# Designing a minibinder for a flatworm glucuronosyltransferase

The target is galactosylgalactosylxylosylprotein 3-beta-glucuronosyltransferase from Platyhelminthes.

Target sequence: MRNNEPYWWRPKGIAQRNLGLQWIRRTLVYGRDRGVLYIADDDNTYDIQLFEEIRSTKRVSTWPVAFAGELPWEGCVTSQKNRTSITRMWTAYKPDRPFPIDMAGFAVNTDLILKHIHANFDYNRPRGMQESQFLMDLGLRHWSEMEPKANGCQQILVWHTRTADPLLATWRRLESQGVLVPPMEDTV

Starting binder: MKFDLSISSDKKDGYGIFILVFSDKIKVVFMFSGKESVRFDSLDELIKYVEKHKLNFSIVLYK

The two are predicted to dock like this:
Amino acid sequence: MRNNEPYWWRPKGIAQRNLGLQWIRRTLVYGRDRGVLYIADDDNTYDIQLFEEIRSTKRVSTWPVAFAGELPWEGCVTSQKNRTSITRMWTAYKPDRPFPIDMAGFAVNTDLILKHIHANFDYNRPRGMQESQFLMDLGLRHWSEMEPKANGCQQILVWHTRTADPLLATWRRLESQGVLVPPMEDTV
Amino acid sequence: MKFDLSISSDKKDGYGIFILVFSDKIKVVFMFSGKESVRFDSLDELIKYVEKHKLNFSIVLYK
Repeated sequence: MRNNEPYWWRPKGIAQRNLGLQWIRRTLVYGRDRGVLYIADDDNTYDIQLFEEIRSTKRVSTWPVAFAGELPWEGCVTSQKNRTSITRMWTAYKPDRPFPIDMAGFAVNTDLILKHIHANFDYNRPRGMQESQFLMDLGLRHWSEMEPKANGCQQILVWHTRTADPLLATWRRLESQGVLVPPMEDTV
Repeated sequence: MKFDLSISSDKKDGYGIFILVFSDKIKVVFMFSGKESVRFDSLDELIKYVEKHKLNFSIVLYK
């Protein structure tokens, strides 16, 4: 499904993130250079303990993010009985997404990136689907396959402090004023 | 230690920040302008690069 947003409304950093993925694939050796990728952003605040938490990621890990998903926090929930298994996902923003998480809320073992050379980001994706499509391209089928971190999803190590996303802020203002979104493509 | 990344630019190009956590080190890969990335072995090196080259953005670290 193609994103109908006009090109001047497209998310920034897509091409740069894909360059980073290309660099990983050219530079790291599967099974030897085992690392964990976290995609950082300028509108987040991080506790450096996050990077210790994700070091043990085997495939894909996730944790709650404060001030995301139109909530004081969004993300995974575990139960007292089993802190290693996600029982549900909590968000108000498009909760039916296959992976209802923010870019700030997951990490990926680099061997998975090396194994799935088609996984990338694409500005043509429907709004809110960058994370979900990326993770599905990495071979995940359901959010319960993700590995909970931050003490079984009980701790906040990332705050989405919405400070420098003028494209989204501008878009929300225009939508509130009734401005219609032009087609993203001219070739309809 | 907590940190906050803040970038302010007149440029229309996006950027990307990859933090790679290995068993014994952390690498930061900063992708901006053009087709090549600039690579750093730590967040401190990225901060020094930004300051040395007077790039139009700031990085804030705090505890």

Every structure and binding change described here is a computational prediction rather than an experimental observation.

## The binder's second strand and nearby sites

Trial 1. How does D4N + I19Y compare with the starting design?

Result: Predicted affinity is lower. Y19, in the binder's second strand, keeps isoleucine's backbone hydrogen bond to target Y38 and its packing against Y38, A40 and F51. The pose shifts, however, perhaps to fit the larger ring, and N4 loses aspartate's faint contact with target N44 and T45. The starting design remains the current lead.

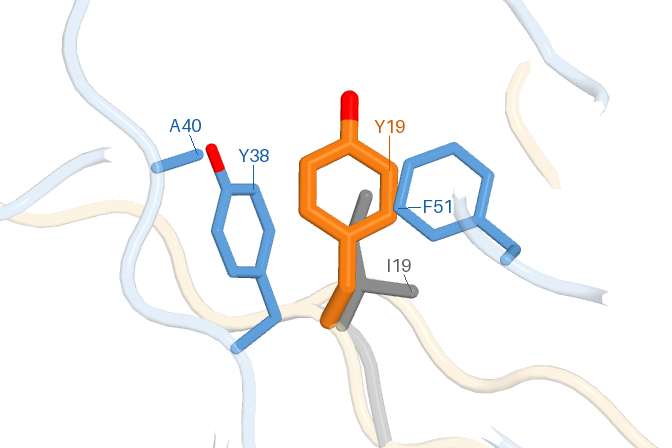
I19Y beside target Y38, A40 and F51, with the old side chain gray, the new one orange and target residues blue. These views use one predicted model apiece and draw its polar contacts as dashes; some don't hold up in repeat predictions, and the text doesn't count them.

Trial 2. What does F3M + V21P do?

Result: Predicted affinity is much lower, and the model cannot place the binder reliably. Binder F3 and V21 had made backbone hydrogen bonds to target Y46 and V36, respectively. Proline lacks an amide hydrogen and suits strands poorly, so it is the likelier culprit.

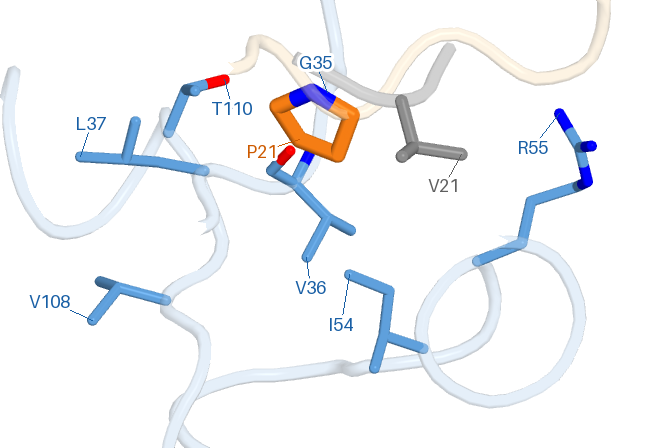
V21P laid onto the earlier design's pose, with target residues including V36, I54 and R55.

Trial 3. What follows from G14A + I19L?

Result: The pair lowers predicted affinity. Binder L19 retains isoleucine's partners, but loop residue A14 loses glycine's backbone hydrogen bond to target Q16, and binder V21 leaves target F51. Either the stiffer loop or leucine's different shape could be responsible.

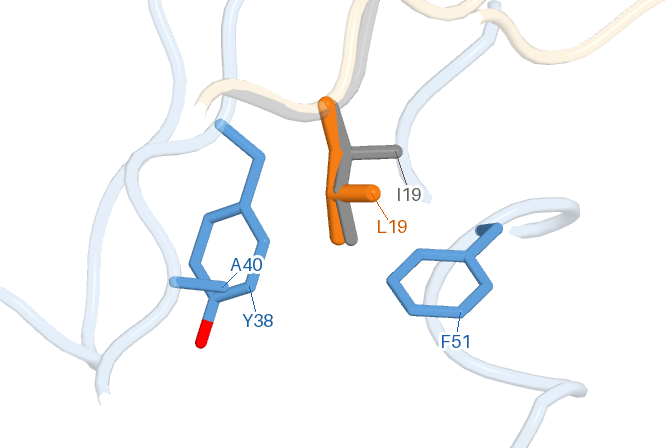
I19L with target Y38, A40 and F51.

Trial 4. How does V21L + S33D fare?

Result: Predicted affinity is higher. Binder L21 keeps the backbone bond to target V36 and may better fill the space by F51, I54 and R55. Loop residue D33 only grazes target Q16. The binder's N-terminus also rearranges, with D4 pairing with the backbone of target Y46. Both substitutions enter the current lead.

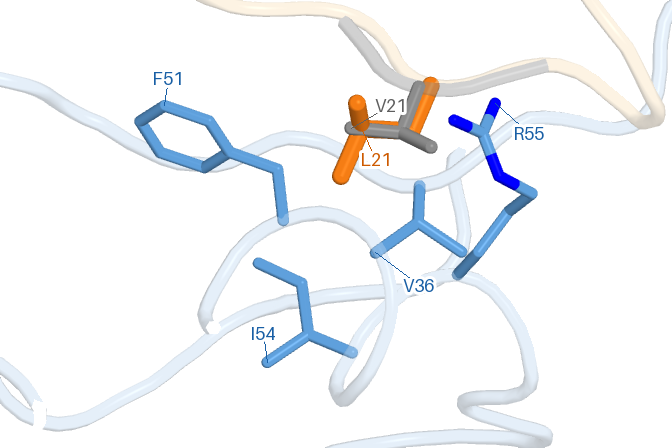
V21L with target V36, F51, I54 and R55.

## The ends of the second strand and the loops

Trial 5. What is the effect of F3E + S9K + G16Q?

Result: Predicted affinity falls. Binder Q16, in the second strand, gains a hydrogen bond to target R17, but the pose shifts. E3 gives up phenylalanine's packing against target T45 and W159, and K9 loses serine's bonds to target D42 and R162. These loop losses may outweigh the gain.

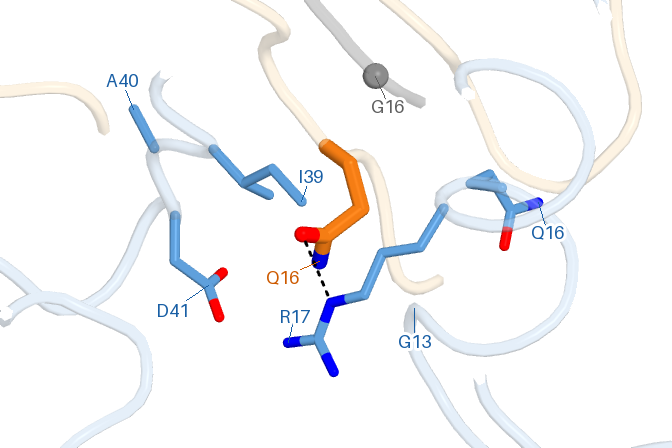
G16Q with target residues including G13, Q16 and R17.

Trial 6. Where does I17V + F22L leave the binder?

Result: It has much lower predicted affinity. Binder V17 preserves the contacts with target A40. F22, at the end of the strand, had rested against target L28, R34 and G35 and bonded to R55 through its backbone, whereas leucine hardly reaches this patch. The lost ring is a plausible cause, though N-terminal contacts disappear too.

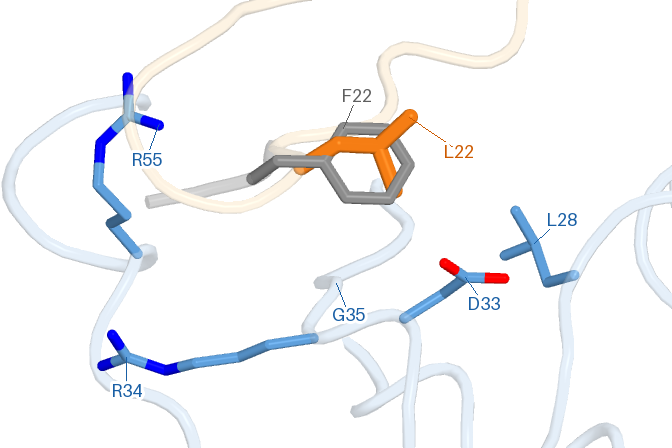
F22L with target L28, D33, R34, G35 and R55.

Trial 7. What happens with G14H + F22K + D24L?

Result: Predicted affinity drops sharply, with no dependable binding arrangement. Binder F22 again loses its ring, this time to a flexible, charged chain. Loop residues G14, near target Q16, and D24, near target R55, change with it, so the blame cannot be assigned.

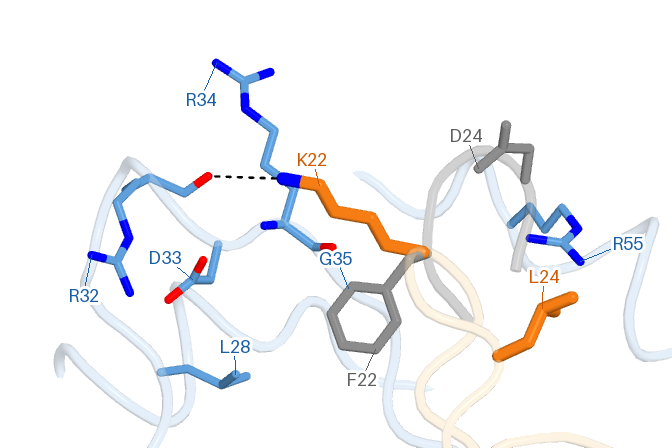
F22K and D24L with target residues including L28, R34 and R55.

Trial 8. How does the binder respond to G14N + S23G?

Result: Predicted affinity is far lower. Binder N14 keeps the backbone bond to target Q16, and G23 gains one to target R55, so local contacts do not explain the drop. The pose shifts, and the binder's N-terminus changes register, with F3 replacing D4 opposite target Y46.

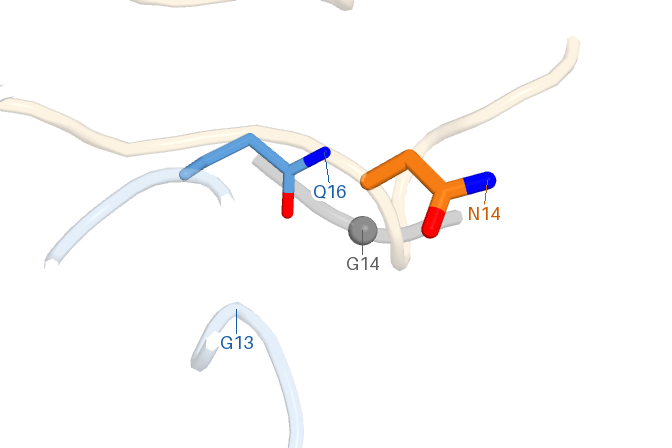
G14N with target G13 and Q16.

## The N-terminal segment and other sites

Trial 9. What does D4F + R39E change?

Result: Predicted affinity rises. In the binder's first strand, D4 lay close to the like charge of target D47. Phenylalanine removes that probable repulsion and lies against target T45, D47 and W159, while binder K2 gains a salt bridge to D47. In the fourth strand, E39 keeps arginine's contact with target W23 and adds a hydrogen bond to it. Either substitution could help, and both join the current lead.

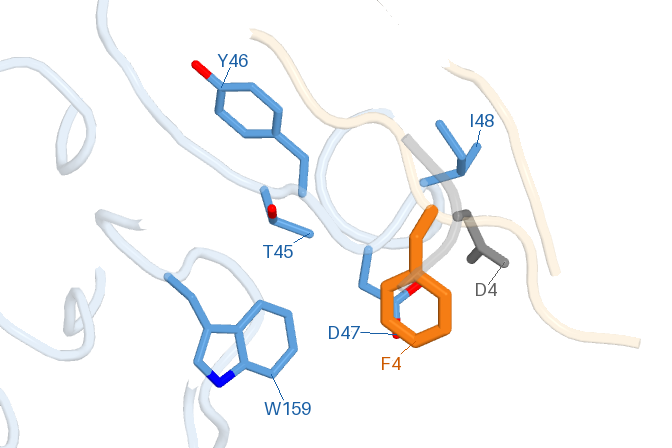
D4F with target residues including T45, D47 and W159.

Trial 10. What comes of I7R + K11D?

Result: A large fall in predicted affinity follows. Binder I7 had packed against target A40 and Y46 and paired with the backbone of N44. Arginine trades these contacts for a salt bridge to target D42, the pose shifts, and binder F4 leaves target W159. Neither loop residue, K11 or D11, holds onto the target, which suggests the damage comes from position 7.

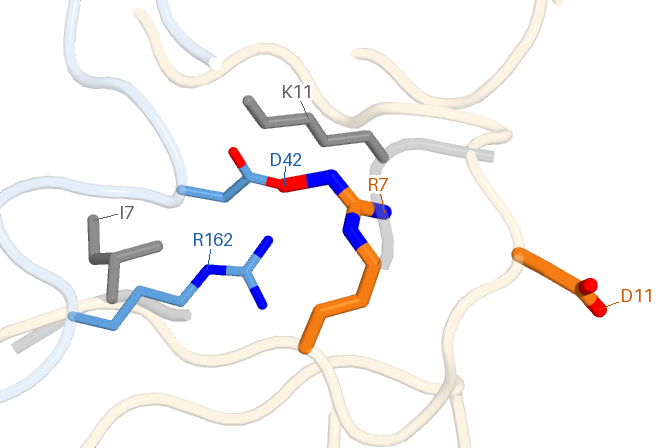
I7R and K11D near target D42 and R162, with the old binder laid onto the new pose.

Trial 11. How does F3E + G14N + S23G perform?

Result: This time predicted affinity is higher, and all three pass into the current lead. Binder E3 keeps phenylalanine's backbone bond and packing with target I48. N14 only brushes the target, and G23 takes over from F22 in bonding to target R55. The contacts do not clearly explain the gain.

These substitutions all appeared in unfavorable combinations in trials 5 and 8, so context seems to matter. With binder F4 now covering target W159, a ring at position 3 may be dispensable.

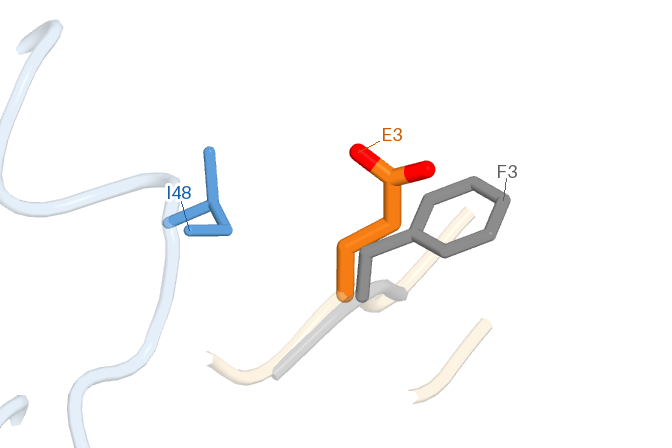
F3E with target I48.

## Around target D41 and D42

Trial 12. What does S6K + S9K + I17V do to the current lead?

Result: Predicted affinity is much lower. Binder K6 loses serine's hydrogen bond to target T45, and K9 loses the backbone bond to target D43. V17 still pairs with target A40, but both it and binder Y15 let go of D41. Several losses could contribute.

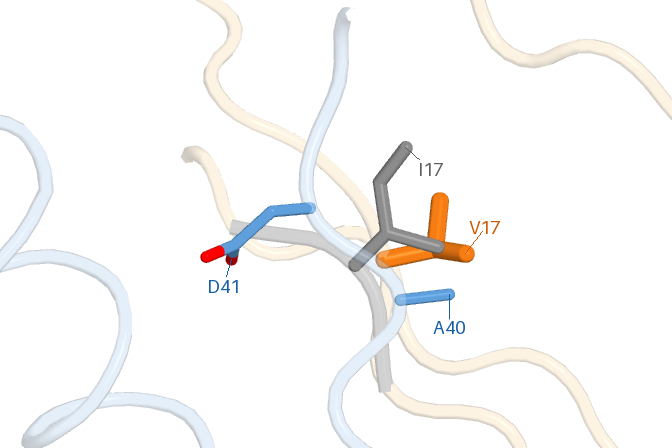
I17V with target A40 and D41.

Trial 13. What about S9K + G16Q + M31V?

Result: Predicted affinity is lower despite new polar contacts. Binder K9 forms a salt bridge with target D42, and binder Q16 bonds to target R17 and A40. Meanwhile, the shorter V31 in the third strand no longer reaches target G20, and binder Y15 and I17 lose their bonds to target D41. The new contacts may come at the expense of more useful ones.

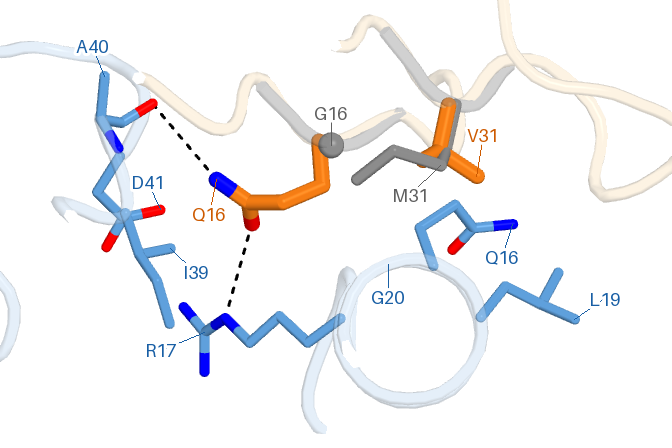
G16Q and M31V with target residues including Q16, R17, L19 and G20.

Trial 14. How does K2R + S9K compare?

Result: Predicted affinity is essentially unchanged, and the current lead stands. Binder R2 keeps the salt bridge to target D47 but approaches the like charge of target R172. K9 keeps the backbone bond to target D43 and adds one to R162. This suggests that S9K alone does not account for the earlier declines.

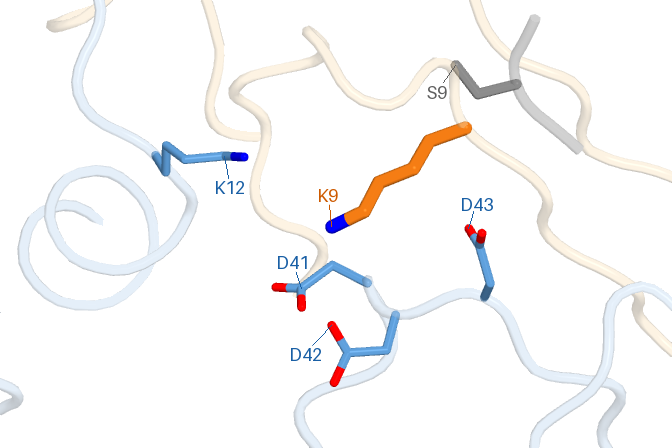
S9K with target K12, D41, D42 and D43.

Trial 15. What is the outcome of N14H + Y15K?

Result: The variant has lower predicted affinity. Binder H14, like asparagine, makes little contact. K15, in the second strand, gains a salt bridge to target D42 and contacts with target K12, G13 and Q16, but abandons tyrosine's hold on D41. Binder I17 loses D41 too, and the new charge pair apparently does not compensate.

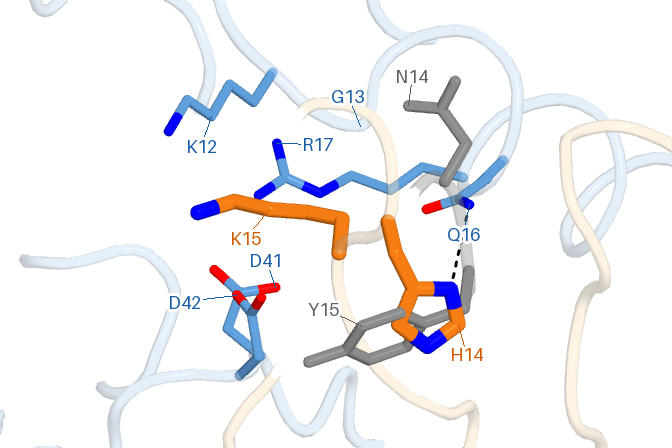
Y15K and N14H near target Q16, D41 and D42, with the old binder laid onto the new pose.

Trial 16. How does K12D + I17V turn out?

Result: Predicted affinity is far lower. The binder's loop substitution K12D removes a like-charge approach to target R162 but adds no stable contact. V17 again loses target D41, and binder Y15 loses its bond there. I17V is never tested alone, but every variant carrying it falls steeply, suggesting that isoleucine's extra carbon matters.

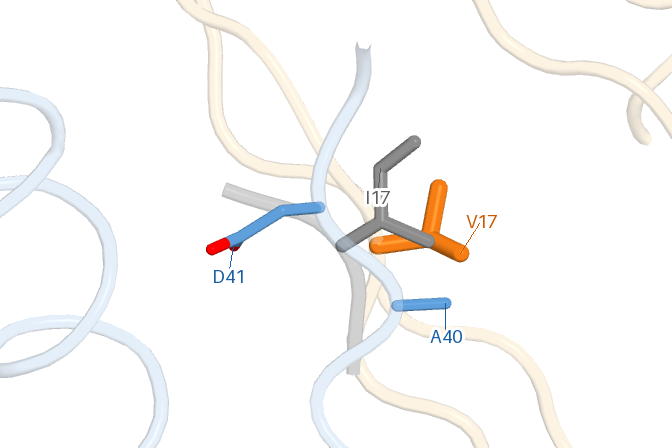
I17V beside target A40 and D41.

## What the predictions favor

The best design comes from trial 11. It carries F3E + D4F + G14N + V21L + S23G + S33D + R39E and has much higher predicted affinity than the starting binder.

Final binder: MKEFLSISSDKKDNYGIFILLFGDKIKVVFMFDGKESVEFDSLDELIKYVEKHKLNFSIVLYK

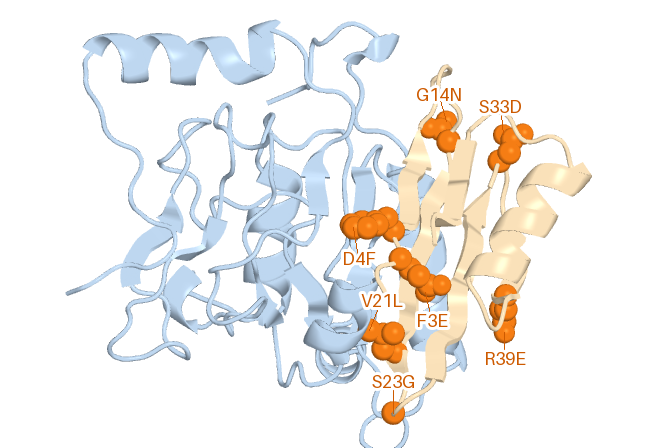
The whole final complex, with the target pale blue, the binder pale orange and side chains that differ from the start as orange spheres.

The predictions favor a binder that pairs backbones with the target. Binder I17, I19 and L21 bond to target A40, Y38 and V36, while E3, L5 and I7 bond to target I48, Y46 and N44.

The second strand's side chains are best kept hydrophobic, with isoleucine at 17 and 19, leucine at 21 and phenylalanine at 22. Binder F18 and L20, never varied, cover target I24 and L37. Binder Y15 holds target D41, and E39 bonds to target W23. Near the N-terminus, the favored design sets an aromatic ring at 4 against target W159, a positive charge at 2 beside target D47 and a hydrophobic residue at 7.

The predictions argue against proline in the paired strand, valine at 17, glutamine at 16, losing the ring at 22, and gaining a salt bridge to target D42 at the cost of existing packing. Because the substitutions were all tried in groups, these preferences remain inferences.